# Mutating a minibinder against a Rho-binding antiterminator

The target is the Rho-binding antiterminator from Marinobacter, possibly a single domain of it.

Target sequence: MNCDQHDYIEIACTFGLRVRLLLPSGEWTEGVALDTRYNQLRQHCLYLQTHVGEREIALESMVRMTAVTDNRYFSDVFFS

Starting minibinder: DEELKELIREYLRKLREAMRRGDVEAFLDLMEEVQARLKELRKRNLSAEFKRLEREFFKEARRIYRELMAKLRSQ

Folding the sequences together gives this model.
């Protein structure tokens, strides 16, 4: 993930956008972007509010993000 | 890094002004502008301090946006 792509994650958190994330396993997970923080392992993570609770996702693991909430900044971002 | 600090001060001031007058369109326009300006500055600045300042900007922008939305909800 380059710095320009990182902006879209920050934008999602700024506006509280609902997004879908593709993970390396092939799993999709969906939720409202809450914040980015470093975890106990010093990994930079996105925190999503999902239907079953808050989920921590390492930024470096993200393959793709799609916007569920319409916005003027992105609809589909590829990280790898 | 002084150029980034000046940019952050400028845009946070403008974002707060947009929030005070309830102007969502101005807020969105300013965020598009700052994204473009950050992209240009990154070509010349890749330090850890630069990344920290960018994160601080986005977290404050989020606080301002939430205040803007709360203001509009109360009107």
């Amino acid at each position: 993930m380059n710095c320009d792509q990182h902006d879209y994650i920050e934008i999602a958190c700024t506006f509280g956008l609902r997004v879908r994330l593709l993970l390396p396993s092939g799993e999709w997970t969906e939720g409202v972007a809450l914040d980015t923080r470093y975890n106990q392992l010093r990994q930079h993570c996105l925190y999503l509010q999902t239907h079953v609770g808050e989920r921590e996702i390492a930024l470096e693991s993200m393959v793709r993000m799609t916007a569920v909430t319409d916005n003027r900044y992105f609809s589909d971002v590829f990280f790898s | 890094d002084e150029e980034l600090k000046e940019l952050i001060r400028e845009y946070l001031r403008k974002l707060r002004e947009a929030m005070r007058r309830g102007d969502v369109e101005a807020f969105l326009d300013l965020m598009e502008e700052v994204q473009a300006r950050l992209k240009e500055l990154r070509k010349r600045n890749l330090s850890a301090e630069f990344k920290r300042l960018e994160r601080e900007f986005f977290k404050e922008a989020r606080r301002i946006y939430r205040e803007l939305m709360a203001k509009l909800r109360s009107q």

All structures and changes in binding described here are computational predictions, not laboratory measurements.

## The binder's second and third helices

The first mutant, R55D in helix 3, is predicted to bind about as well as the starting design, which remains the current lead. Binder Arg55 rests against target Tyr38. Aspartate gives up that contact and brings a negative charge near target Glu10, apparently at little cost.

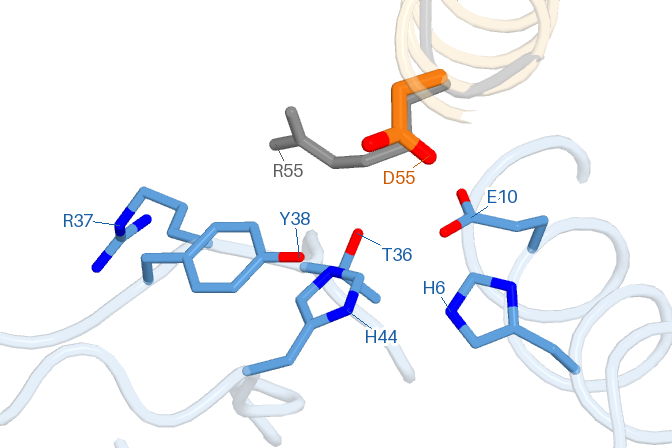
R55D, with the old side chain gray, the new one orange and target residues, including Glu10 and Tyr38, blue. Each close-up shows one of several predicted models, with close polar atoms joined by dashes; the text follows the consensus of the predictions, so the two can differ.

Combining D29E and Q35N in helix 2 with A61N in helix 3 is strongly disfavored by the calculation. Binder Glu29 fails to keep the salt bridge to target Arg72, and the shorter Asn35 withdraws from target Asp7 and Ile11. Position 61 only grazes target Thr14 in either form. Binder Lys39 and Arg62 also lose contacts, and the blame cannot be assigned to one mutation.

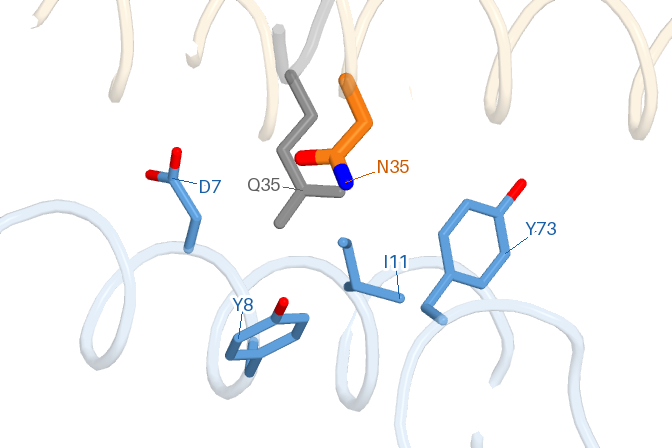
Q35N beside target Asp7, Tyr8, Ile11 and Tyr73.

R55A leaves predicted binding essentially unchanged. Alanine cannot reach target Tyr38, while binder Leu46, in a loop, settles against target Cys3. Together with R55D, this suggests that the arginine is dispensable.

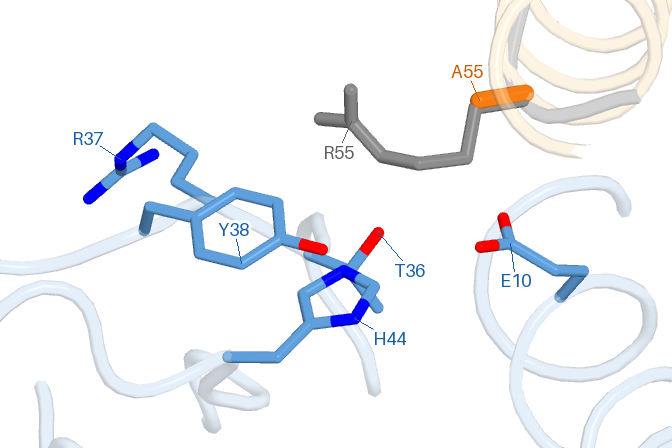
R55A near target Glu10 and Tyr38.

Y65Q, in helix 3, is expected to hurt badly. Binder Tyr65 lies against target Phe15, but with glutamine the binder can no longer be placed reliably. A flexible polar side chain is probably a poor substitute for an aromatic surface here.

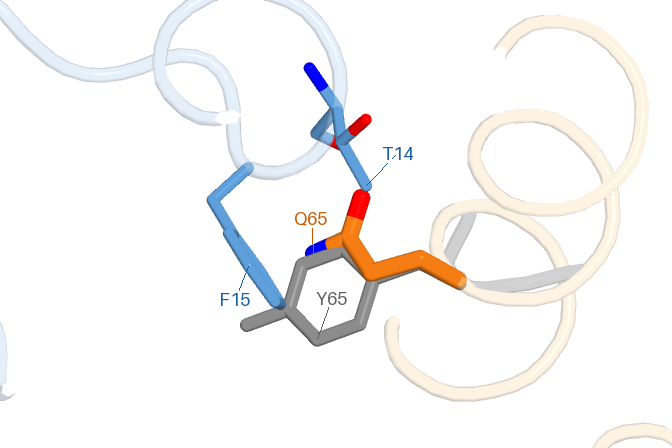
Y65Q laid onto the earlier design's pose, with target Thr14 and Phe15.

The calculation also heavily disfavors F58E in the same helix. Binder Phe58 sits against target Asp7 and Glu10. The mutant's binding mode is uncertain, but a reasonable inference is that glutamate both removes packing and repels these acidic neighbors.

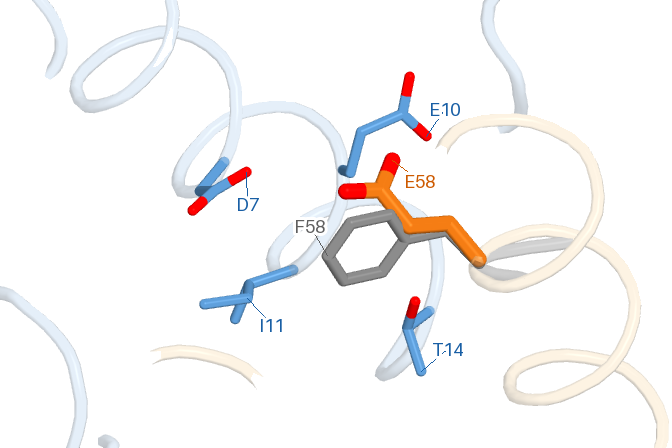
F58E laid onto the earlier design's pose, with target Asp7, Glu10 and Ile11.

## Helix 2, from target Asp4 to Tyr73

R42L is predicted to weaken binding. Binder Arg42 touches target Cys3 and forms salt bridges with target Asp4 and Asp7, whereas leucine keeps only the cysteine contact. Binder Lys39 now pairs with target Asp4, but this seems not to replace the arginine's charge at the acidic patch.

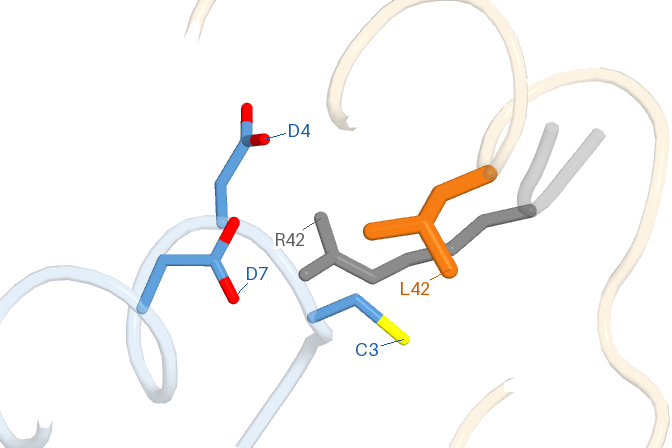
R42L facing target Cys3, Asp4 and Asp7.

Q35L is predicted to strengthen binding, and this mutant becomes the current lead. Like glutamine, leucine lies against target Asp7 and Ile11, but it also reaches target Tyr73, against which binder Leu28 now packs too. A nonpolar side chain probably suits the surface of the target's Ile11 and Tyr73 better than an amide, which is costly to bury without a hydrogen-bond partner.

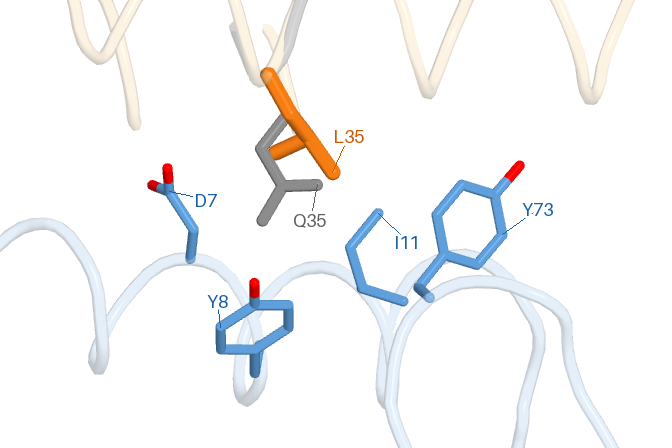
Q35L among target Asp7, Tyr8, Ile11 and Tyr73.

Together, E32D, K39N and Y65I are expected to hurt severely. In the current lead, binder Glu32 engages target Arg72 and Tyr73, binder Lys39 meets target Asp4, and binder Tyr65 meets target Phe15. The mutant yields no dependable complex to compare. Y65Q makes the lost ring a suspect, although the other mutations may contribute.

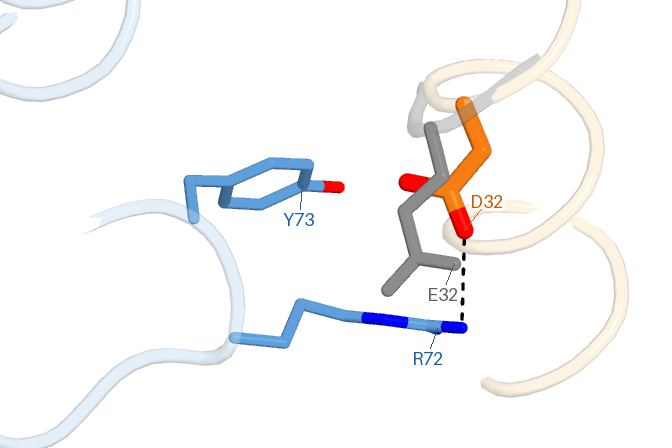
E32D beside target Arg72 and Tyr73.

K39F is disfavored by the calculation. Lysine lies along target Asp4, which phenylalanine hardly reaches, and binder Glu32 loses its packing with target Tyr73. A rigid hydrocarbon ring presumably has little to offer an acidic neighbor.

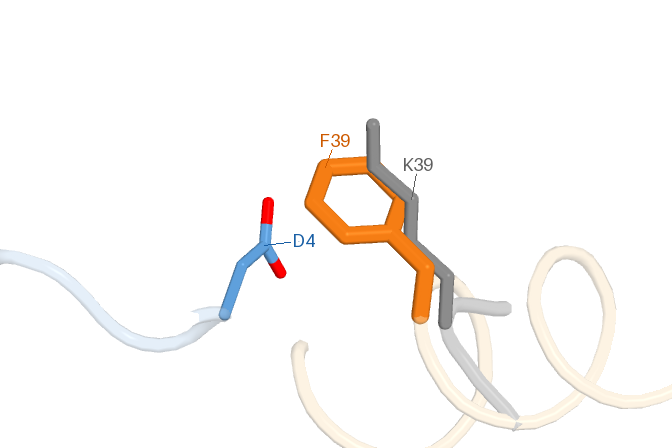
K39F near target Asp4.

E32L is expected neither to help nor to hurt, so the current lead stands. Leucine retains the contact with target Tyr73 but gives up the packing and salt bridge with target Arg72. That charge pair therefore appears optional, as salt bridges competing with water often are.

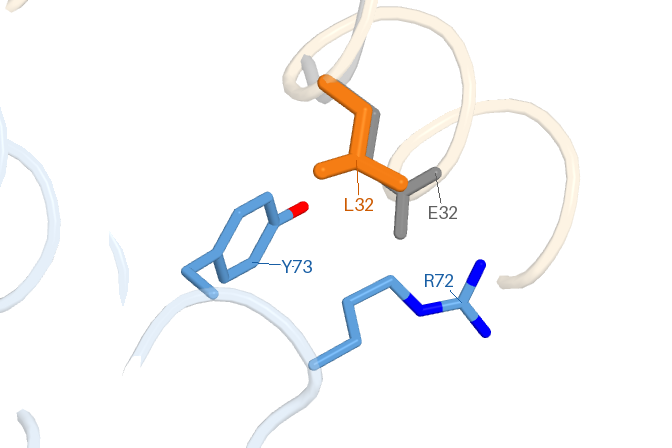
E32L with target Arg72 and Tyr73.

A mutant carrying F27I, E32D and K59I is predicted to bind more weakly. Binder Ile27 still meets target Phe15, and binder Asp32 still pairs with target Arg72. In helix 3, however, Ile59 loses the lysine's salt bridge to target Asp35 and its hydrogen bond to the backbone of target Thr36. Binder Arg62 also releases the backbone of target Leu34, which binder Arg66 takes up. Loss of the lysine is a plausible cause, but it is not tested alone.

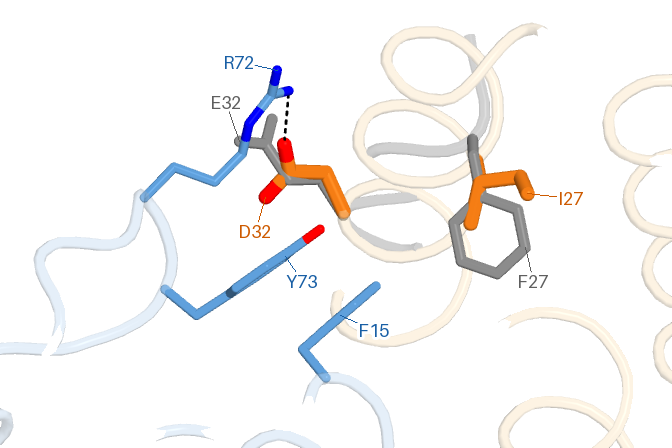
E32D and F27I with target Phe15, Arg72 and Tyr73.

The combination of E32L, L38I and K39Q is favored by the calculation and becomes the current lead, retaining Q35L. Binder Gln39 stays against target Asp4 and adds a hydrogen bond to target Asp7, which binder Ile38 now brushes. Binder Leu32 rests on target Tyr73, binder Leu35 trades that residue for target Tyr8, and binder Phe58 gains target Ile11. Since E32L alone is neutral, the gain probably needs one or both of the other mutations, but their shares cannot be separated.

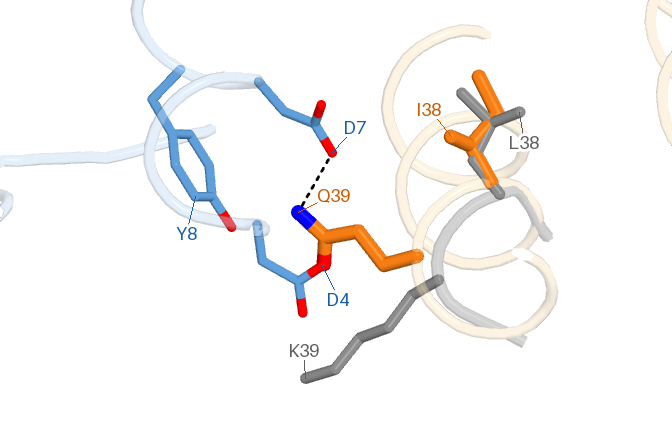
K39Q and L38I near target Asp4, Asp7 and Tyr8.

## Around target Phe15 and along helix 3

R13G in helix 1, A36G in helix 2 and Y65F together make no appreciable difference to predicted binding and are not kept. Binder positions 13 and 36 have no lasting contact with the target, before or after. Binder Phe65 meets target Phe15 as tyrosine does, suggesting that the ring matters more than its hydroxyl.

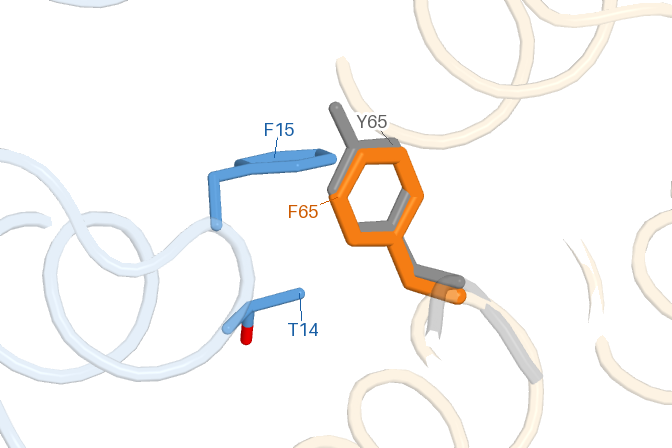
Y65F beside target Thr14 and Phe15.

The calculation is indifferent to L28R in helix 2, and leucine stays. Both residues lie against target Phe15 and Arg72 and make a backbone hydrogen bond with target Tyr73. Arginine's hydrocarbon stem may stand in for leucine, although binder Phe58 loses touch with target Ile11.

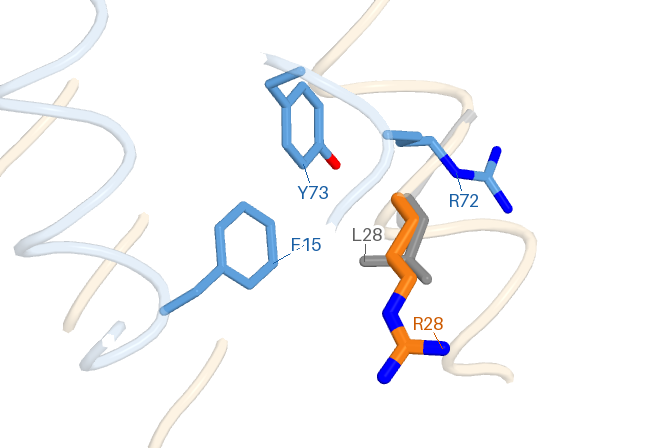
L28R among target Phe15, Arg72 and Tyr73.

With I64L in helix 3, expected binding stays about level, and the current lead is unchanged. Neither side chain engages the target steadily. Binder Lys59 gains a hydrogen bond to target Thr36 and binder Arg62 meets target Cys13, without evident benefit.

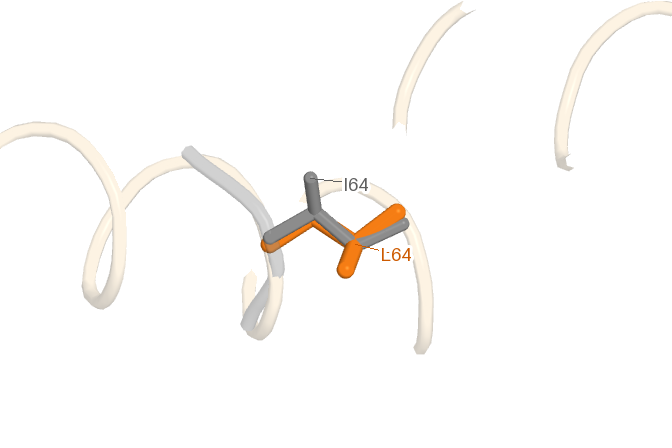
I64L, with no target residue close enough to be drawn.

M31L, F58Y and Y65L are jointly predicted to weaken binding greatly. In the current lead, Met31 in helix 2 touches target Phe15 and Tyr73, binder Phe58 covers target Glu10 and Ile11, and binder Tyr65 also meets target Phe15. The mutant has no trustworthy placement, so the cause is unresolved, though position 65 again lacks a ring.

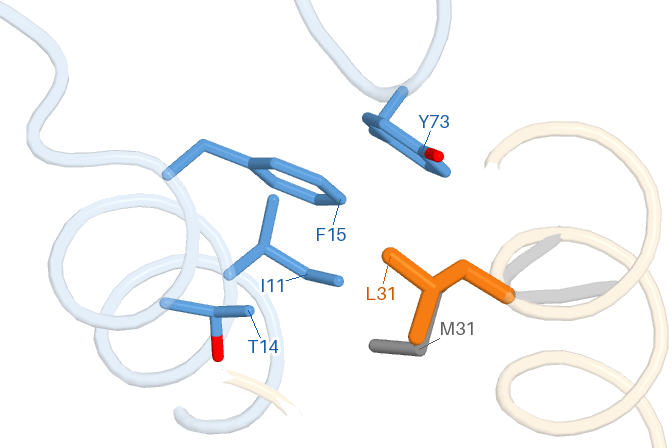
M31L laid onto the earlier design's pose, with target Ile11, Phe15 and Tyr73.

M31F with the helix 3 mutations K51L and E54D is strongly disfavored. Binder Phe31 keeps the methionine's partners and adds target Ile11 and Thr14, but binder Leu35 loses target Tyr8 and binder Phe58 loses target Ile11. Binder Leu51 gives up the lysine's contact with target Asn2 and its hydrogen bond to target Tyr38, while binder Asp54 leaves a negative charge near target Asp7. Crowding by the ring or loss of the lysine could be responsible.

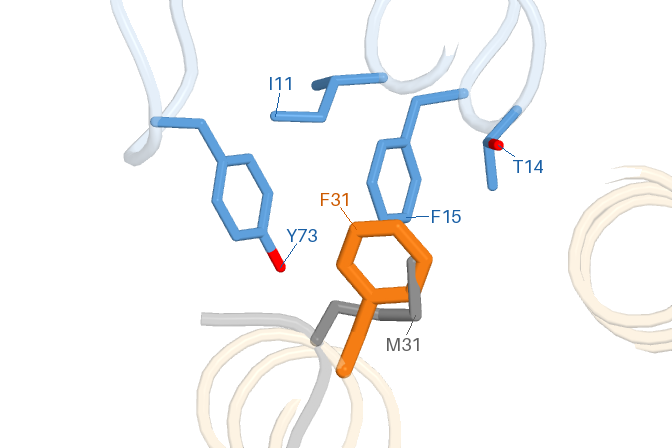
M31F among target Ile11, Thr14, Phe15 and Tyr73.

The loop mutation L46I, with F50L and R62Y in helix 3, is expected to hurt greatly. Binder Leu46 and Phe50 have no stable target partners. Binder Arg62, by contrast, rests on target Thr14, hydrogen-bonds to the backbone of target Leu34 and pairs with target Asp35. The mutant cannot be positioned with confidence. Tyrosine cannot form that salt bridge, although the other mutations might also disturb the binder's own packing.

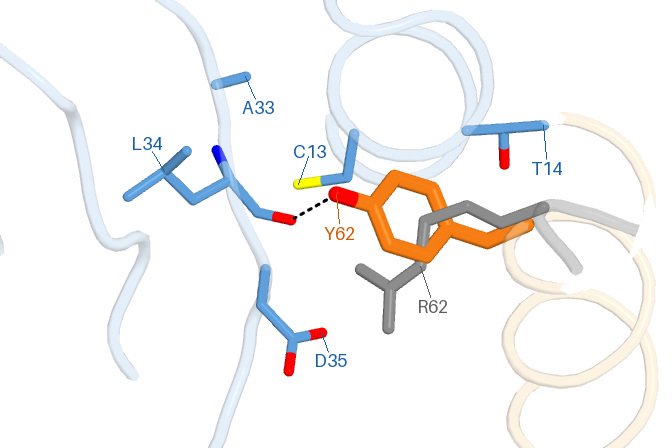
R62Y near target Thr14, Leu34 and Asp35.

## The whole interface

The best design carries E32L, Q35L, L38I and K39Q, all in helix 2. Its interface is modelled with confidence, and the calculation favors it over the starting design by a wide margin.

Final sequence: DEELKELIREYLRKLREAMRRGDVEAFLDLMLEVLARIQELRKRNLSAEFKRLEREFFKEARRIYRELMAKLRSQ

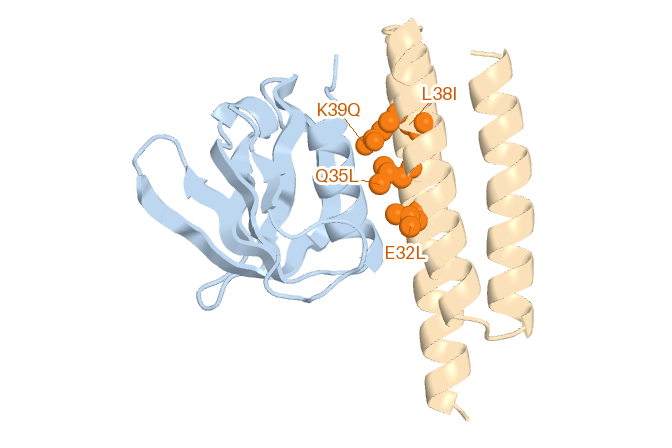
The final complex, with the target pale blue, the binder pale orange and side chains that differ from the start as orange spheres.

The predictions favor a binder that covers the target's Tyr8, Ile11, Phe15 and Tyr73 with nonpolar side chains. Leucine at binder position 35 is the best-supported improvement. Phenylalanine at 58 and an aromatic ring at 65, either tyrosine or phenylalanine, appear to carry much of the packing. Methionine is the prudent choice at 31, although its replacements appear only in combinations.

Opposite the target's acidic residues, the predictions favor positive charges and hydrogen-bond donors. Binder Arg42 and Gln39 serve target Asp4 and Asp7, while binder Lys59 and Arg62 serve target Asp35. Of these, only Arg42 is supported by a single mutation. Binder positions 28, 32, 55 and 64 tolerate some variation.

The changes to avoid, according to the calculation, are an acid at binder position 58, a nonaromatic residue at 65, and hydrophobic replacements such as phenylalanine at 39 or leucine at 42.